# A nanobody against avian dynein light chain

The nanobody covers a patch near the N-terminus of avian dynein light chain, where a strand runs beside a helix. The strand offers backbone hydrogen bonds, the helix carries acidic and polar side chains, and nonpolar residues lie between them.

Target sequence: MGDQKAVIKDTDMSEEMQQEAVDCAILALEKYNVEKEIAALIKREFEKKYSPTWHCIVGRKFGSYVSHETKHFIFFLVRGVNILLFKAG

Starting nanobody (VHH): QVQLVESGGGLVRTGGSLRLSCAASGSLDRYKRLKWYRQAPGLQREWIATINIDGVDLYASSVEGRFTGSRENEETVYLYLNNLEPEDTAVYYCEVIPRSTGESYWGQGTQVTVSS

Backbone model:
């Protein structure tokens, strides 16, 4: 129960895309322990489904300031890590 | 037709807990998701949680760590409200979305009042 929830901090994605981002992050966290590898998996999965170019940052604490395509941005917390995922370029 | 009843609101002290219920007609597997909102006096309705029947539950940052949704049986979704503060005072609503239609259905709401 506690491991299967996410906190949405900021987003302009559709509800379905938000759910896909969270689900993808859970799978990545189950597979990898290294933040860079988690981010790479999420980026690649979103590029397969929604076309390039996506960027993903995974960490426990970081600042960010980015430009992104409208409706293609999410910042969320799951299993103790913050994940920024957005499309740009 | 979807029939939807919220319950479990009440008056509690700061730091207290409540369990809200959202009972929708038929088995819960008829629905894709159930969403919780609240509306404090003079404010717009605020999304606070989405309980996905088949997926990961989502929460707004305003309720992080304090509110937890639960699907404990086939008929009712619960929202556990812990460590309540006066700012949580609001009417709490649920919205359900049937798999078959995708149309939103709303309850009449349940009042939560948190005193200092």
């Amino acid at each position: 129960m506690g491991d299967q929830k996410a906190v949405i901090k900021d987003t302009d994605m559709s509800e379905e895309m938000q759910q896909e981002a969270v689900d993808c992050a859970i799978l990545a966290l189950e597979k990898y322990n290294v933040e860079k590898e988690i981010a790479a998996l999420i980026k690649r999965e979103f590029e397969k489904k929604y076309s390039p170019t996506w960027h993903c940052i995974v960490g426990r604490k970081f600042g960010s300031y980015v430009s992104h395509e409208t409706k293609h941005f999410i910042f969320f917390l799951v299993r103790g890590v913050n994940i920024l995922l957005f499309k740009a370029g | 037709q979807v029939q939807l009843v919220e319950s479990g609101g009440g008056l509690v002290r700061t730091g207290g807990s409540l369990r809200l219920s959202c009972a929708a007609s038929g088995s819960l597997d008829r629905y894709k998701r159930l969403k919780w909102y609240r509306q404090a006096p003079g404010l717009q309705r605020e999304w606070i949680a989405t309980i996905n029947i088949d997926g990961v539950d989502l929460y707004a940052s305003s309720v992080e760590g304090r509110f937890t949704g639960s699907r404990e049986n086939e008929e009712t979704v619960y929202l556990y409200l812990n460590n309540l503060e006066p700012e949580d005072t609001a009417v709490y609503y649920c919205e359900v979305i049937p798999r078959s239609t995708g149309e939103s259905y709303w309850g009449q709401g349940t009042q939560v009042t948190v005193s200092s």

Residues are numbered sequentially along each chain, not by an antibody scheme. All structures and binding effects here are computed, not measured.

At the start, binder Asp57 and Tyr59 in CDR2 pair with the strand, Leu58 rests against target Ile8 and Val22, and basic CDR1 residues meet target Glu15 and Glu16. Each mutant is made from, and compared with, the best binder so far, called the baseline.

## CDR2 along the strand and helix

How does N52H+V56L compare with the baseline in affinity? It is predicted to fall far short. In the baseline, binder Asn52 hydrogen-bonds to target Gln19, while Val56 lies against target Gln4, Lys5 and Val22. The mutant cannot be placed reliably on the target. Both side chains grow, so crowding is plausible, but either could be responsible.

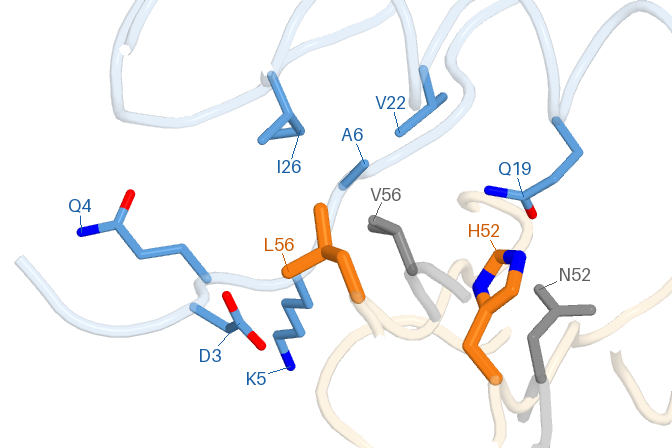
N52H+V56L near target Gln4, Lys5, Gln19 and Val22, with old side chains gray, new ones orange and target residues blue. Each close-up shows one of several predicted models, with close polar atoms joined by dashes; the text counts only contacts that most of the models share.

Is R33H+L58W favorable or unfavorable for binding? It is strongly unfavorable in the prediction. Binder Arg33 forms salt bridges with target Glu15 and Glu16, which a mostly neutral histidine would struggle to keep. Tryptophan may also be too large for the place of binder Leu58 beside target Ile8 and Val22. No dependable complex emerges to test either idea.

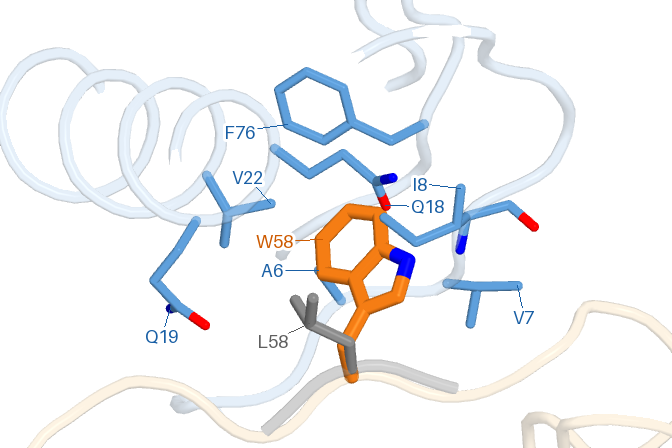
L58W, overlaid on the baseline pose, near target Ile8, Gln18 and Val22.

L58I: keep or toss? Toss, since predicted binding worsens. Isoleucine is as large and as nonpolar as leucine but branches closer to the backbone. The mutant's placement is uncertain, yet this lone change suggests that shape matters where binder Leu58 meets target Ile8 and Val22.

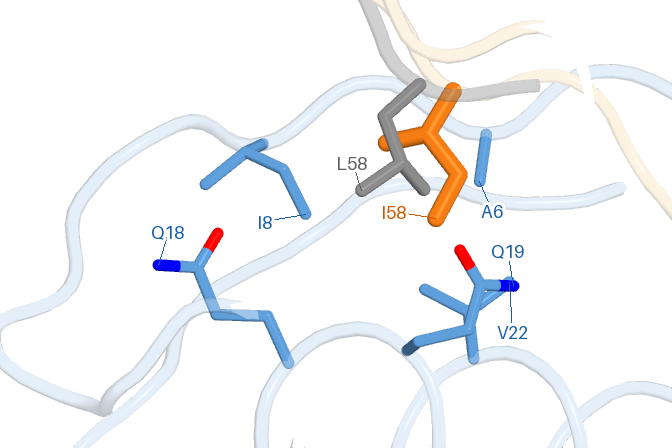
L58I beside target Ile8, Gln19 and Val22.

Does V56L+Y59F strengthen binding? No, modelled binding gets much weaker, and the binder has no clear position. Binder Tyr59 leans on target Lys5 and pairs its backbone with target Ala6 and Ile8, and phenylalanine removes only its hydroxyl. Leucine at binder position 56 again may crowd the site, although the two effects cannot be separated.

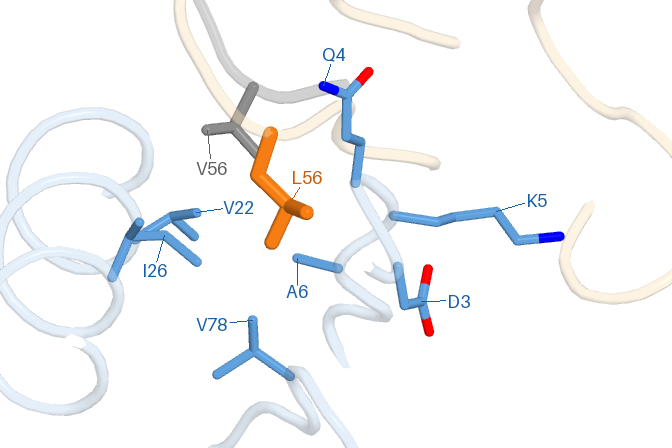
V56L among target Gln4, Lys5, Val22 and Ile26.

Does D57L+Y59F favor binding or disfavor it? It heavily disfavors predicted binding. Binder Asp57 pairs with target Gln4 and Ala6, and binder Tyr59 continues that pairing. Such backbone bonds could in principle survive new side chains, but no trustworthy complex results. Losing two polar groups near target Lys5 may be the cost.

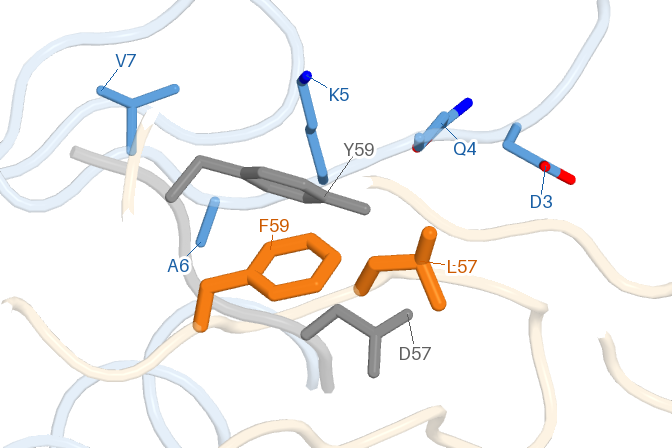
D57L+Y59F along target Gln4, Lys5, Ala6 and Val7.

Would ordering V56A give me a better binder? Yes, a far better one is predicted, and it becomes the baseline. Binder Val56 touches target Gln4, Lys5 and Val22, whereas alanine keeps only Gln4 of these. Its backbone, however, now hydrogen-bonds to target Asp23 as well as Gln19. The smaller side chain probably lets the loop settle closer to the helix.

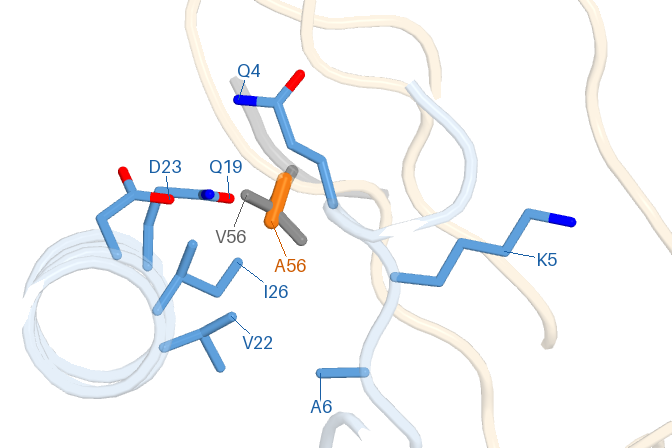
V56A with target Gln4, Gln19, Val22 and Asp23.

How does D54Y+L58F measure up to the baseline? Its computed affinity falls well short. Binder Asp54 only grazes target Asp23, while Leu58 sits against target Ile8 and Val22. The mutant's binding mode is unresolved. An aromatic ring may fit poorly at position 58, though the new tyrosine could also be to blame.

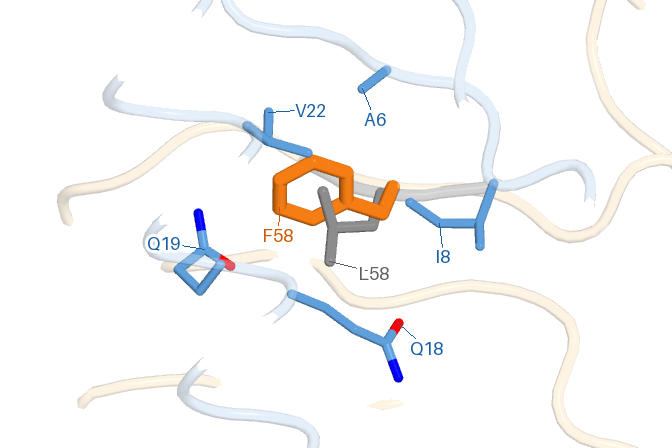
L58F, overlaid on the baseline pose, near target Ile8, Gln19 and Val22.

What does G55S+Y59Q do for binding? It favors binding in the model, and both changes are carried forward. Binder Gly55 hardly reaches the helix, but serine contacts target Gln19 and hydrogen-bonds to Asp23. Binder Gln59 keeps the strand pairing and replaces tyrosine's packing against target Lys5 with a hydrogen bond. Binder Asp57 also gains contact with target Lys5, and binder Leu58 with target Gln19. Either new polar side chain could account for the gain.

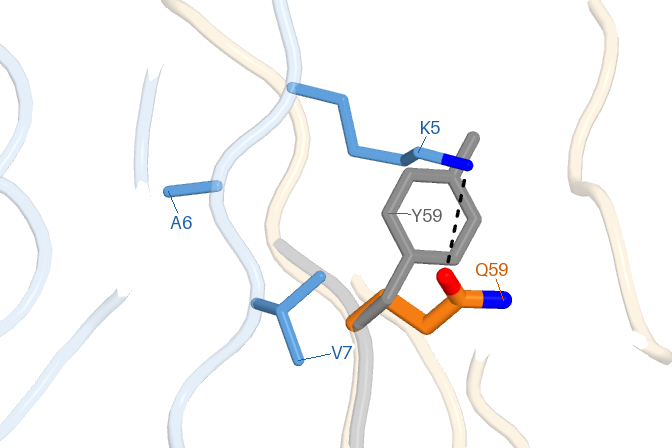
Y59Q beside target Lys5, Ala6 and Val7.

## CDR1 and the rim of the site

Is K35R one to keep or toss? Either, as predicted binding is about the same, so the baseline retains Lys35. Both side chains form a salt bridge with target Glu15. Arginine adds some packing against that glutamate, but here the shared positive charge seems to be what counts.

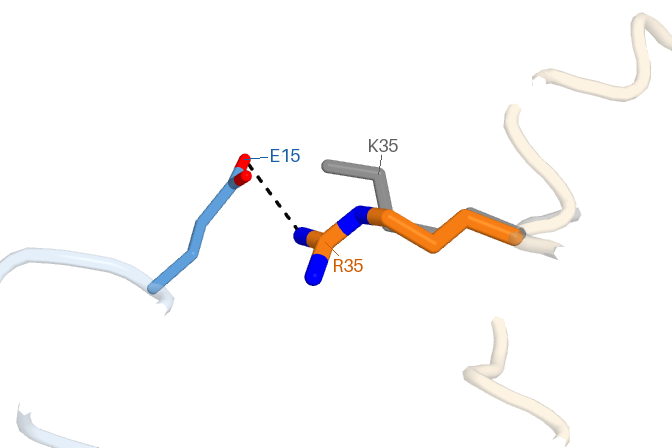
K35R facing target Glu15.

Does K35L+D54V make binding stronger? No, it is expected to be far weaker, with no reliable bound arrangement. Leucine cannot replace the salt bridge from binder Lys35 to target Glu15. Binder Asp54 merely brushes target Met1, so the lost bridge is the easier explanation, although valine might also disturb the loop.

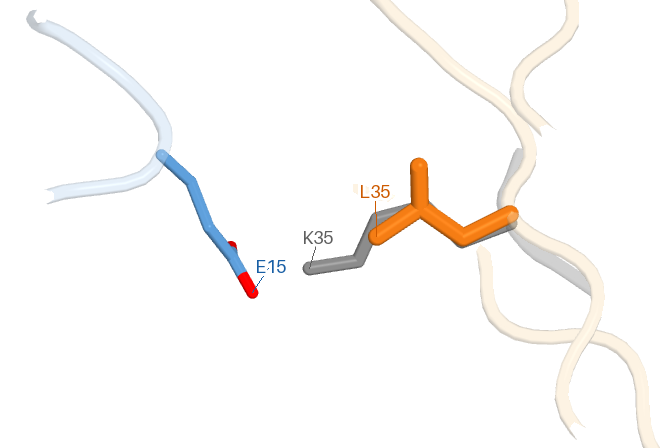
K35L, overlaid on the baseline pose, beside target Glu15.

Does D54K+S55Q help binding or hinder it? It greatly hinders it in the calculation. Binder Lys54 finds no lasting partner, where aspartate has a faint contact with target Met1. Binder Gln55 keeps serine's contact with target Gln19 and hydrogen bond to Asp23, and adds packing against Asp23. Binder Lys32 even gains a salt bridge to target Glu16. These contacts do not explain the loss.

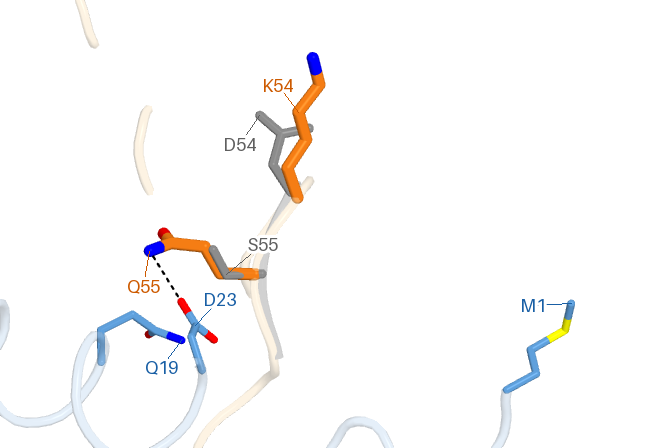
D54K+S55Q near target Met1, Gln19 and Asp23.

## The strand-facing side of CDR2

Would I get a better binder by ordering I53L+D57Y? No, the prediction is for a much worse one. Binder Ile53 scarcely meets target Met1, whereas Asp57 pairs with the strand and lies against target Lys5. Replacing a small acid with a bulky ring beside that lysine may hurt, but the mutant's position is uncertain and neither change is isolated.

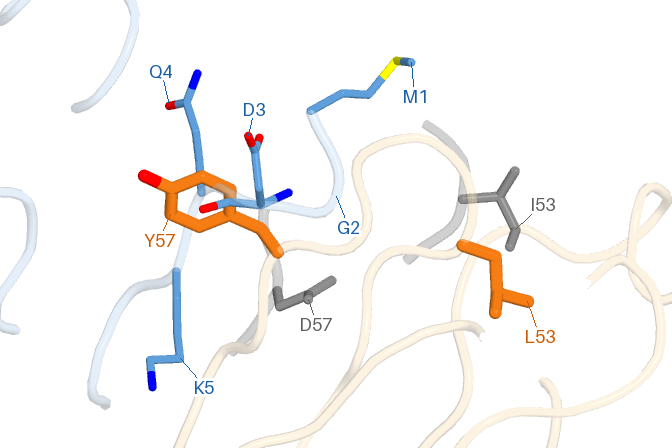
I53L+D57Y, overlaid on the baseline pose, near target Met1, Gln4 and Lys5.

Where does D57Y+Q59D stand against the baseline? It falls far short in predicted affinity and yields no convincing complex. Binder Asp57 and Gln59 both pair with the strand, and both contact target Lys5. An acid at position 59 apparently does not make up for removing one at 57, and aspartate may be too short to copy glutamine's hydrogen bond.

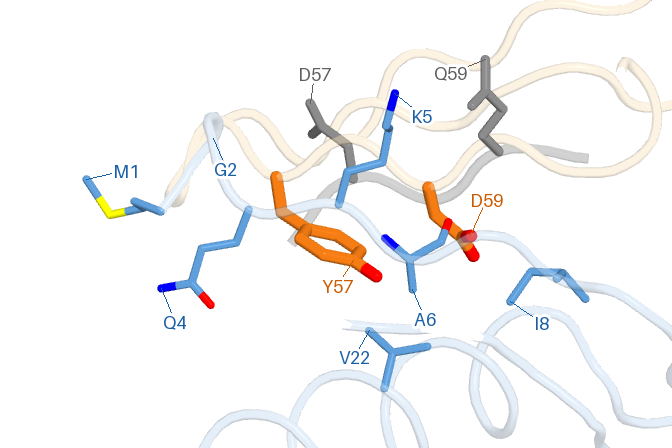
D57Y+Q59D, overlaid on the baseline pose, along target Gln4, Lys5, Ala6 and Ile8.

## Around Glu15 and Gln19 of the target helix

Is N52R good or bad for binding? It sharply disfavors modelled binding. The compact binder Asn52 hydrogen-bonds to target Gln19, and with arginine there the binder cannot be located with confidence. The long side chain may be hard to accommodate in this version of the loop.

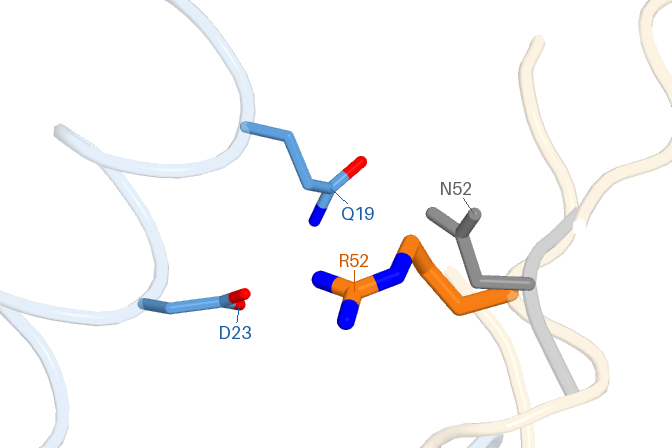
N52R, overlaid on the baseline pose, near target Gln19 and Asp23.

N52R+D57E: keep or toss? Keep, because predicted binding improves, making this the baseline. Binder Arg52 preserves the hydrogen bond to target Gln19, lies against it, and adds a salt bridge to Glu15. Binder Arg33 switches from target Glu16 to Glu15, binder Ala56 gains a backbone bond to target Met1, and binder Leu58 reaches target Gln18. Binder Glu64 loses touch with target Val7.

Since N52R alone fares badly, D57E is what makes the arginine acceptable. Yet binder Glu57 has the same contacts as aspartate, so they do not reveal why.

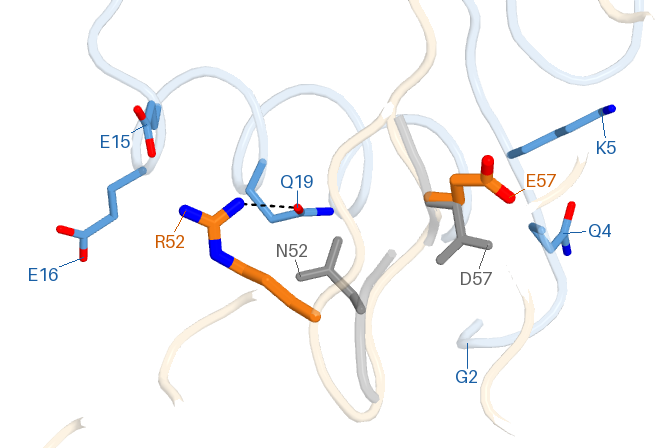
N52R+D57E with target Gln4, Lys5, Glu15 and Gln19.

Does R33S+A56I tighten binding? No, computed binding is much weaker, and the mutant has no well-defined placement. Serine gives up the salt bridge from binder Arg33 to target Glu15. Isoleucine restores bulk where the backbone of binder Ala56 bonds to target Met1, Gln19 and Asp23. Either could be damaging.

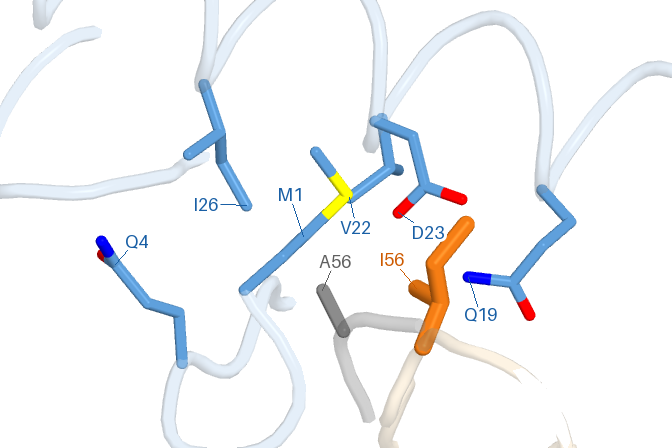
A56I, overlaid on the baseline pose, among target Gln4, Gln19, Val22 and Asp23.

Does K35R+D54E favor or disfavor binding? It is predicted to favor it, and both changes join the baseline. Binder Arg35 keeps the salt bridge to target Glu15, though not lysine's packing there, and Glu54, like aspartate, only skims target Met1 and Gly2. Binder Thr50 now hydrogen-bonds to target Glu15, and both it and Arg52 press against that residue, while binder Leu58 loses target Gln18. A fuller network around Glu15 may explain the gain, but K35R alone is neutral in an earlier baseline, so neither change can claim the credit.

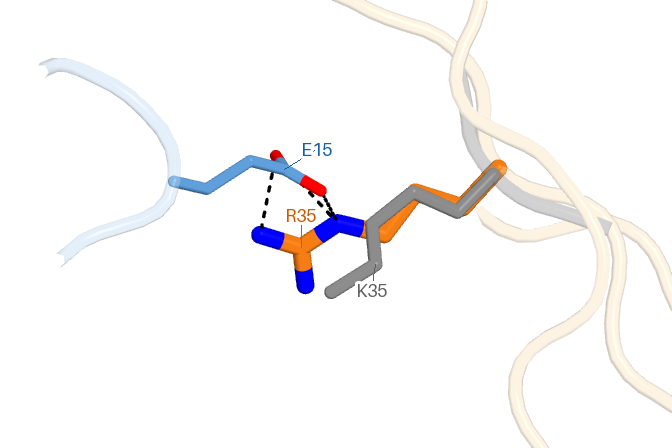
K35R next to target Glu15.

Would ordering R35K+R52N improve on the binder I have now? No, it is expected to be far worse. Binder Lys35 still forms a salt bridge with target Glu15, and Asn52 still hydrogen-bonds to target Gln19. However, Glu15 loses its bridge to binder position 52 and its contacts with binder Thr50, which suggests that surrounding this glutamate matters.

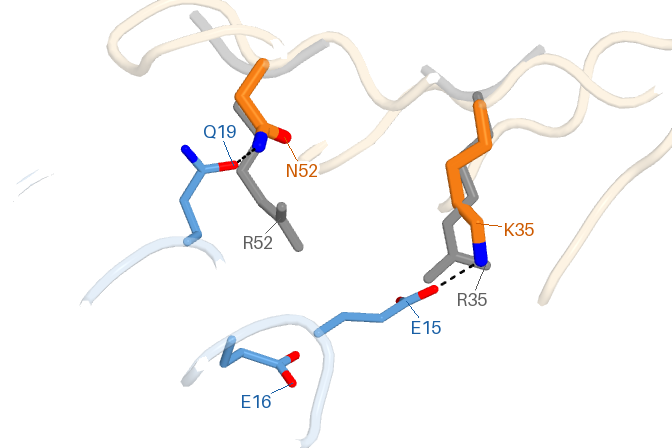
R35K+R52N near target Glu15, Glu16 and Gln19.

## The interface as a whole

The best design carries K35R+N52R+D54E+G55S+V56A+D57E+Y59Q. It is predicted to bind far better than the starting nanobody, and its interface is modelled with confidence.

Its sequence: QVQLVESGGGLVRTGGSLRLSCAASGSLDRYKRLRWYRQAPGLQREWIATIRIESAELQASSVEGRFTGSRENEETVYLYLNNLEPEDTAVYYCEVIPRSTGESYWGQGTQVTVSS

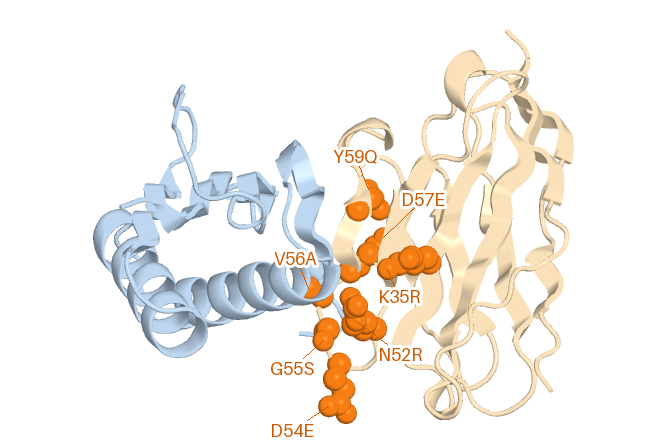
The whole final complex, with the target pale blue, the binder pale orange and side chains that differ from the start as orange spheres.

What does this target want from a binder? Along the strand, the predictions favor backbone pairing from binder positions 57, 59 and 61 to target Gln4, Ala6 and Ile8. An acid at 57 and glutamine at 59 lie against target Lys5, which also hydrogen-bonds to binder framework residues Gly65, Phe67 and Thr68. Binder Leu58 covers target Ile8 and Val22, with binder Trp47 also against Ile8.

On the helix, they favor a small alanine at binder position 56, the clearest single gain, next to a serine at 55 that bonds to target Asp23. Target Glu15 is best surrounded by binder Arg33, Arg35, Arg52 and Thr50, with Arg52 succeeding only alongside Glu57.

The predictions argue against replacing binder Leu58, even with its isomer. Bulk at 56, nonpolar or aromatic residues at 57, and loss of positive charge at 33 or 35 also look best avoided, though those warnings rest largely on paired changes.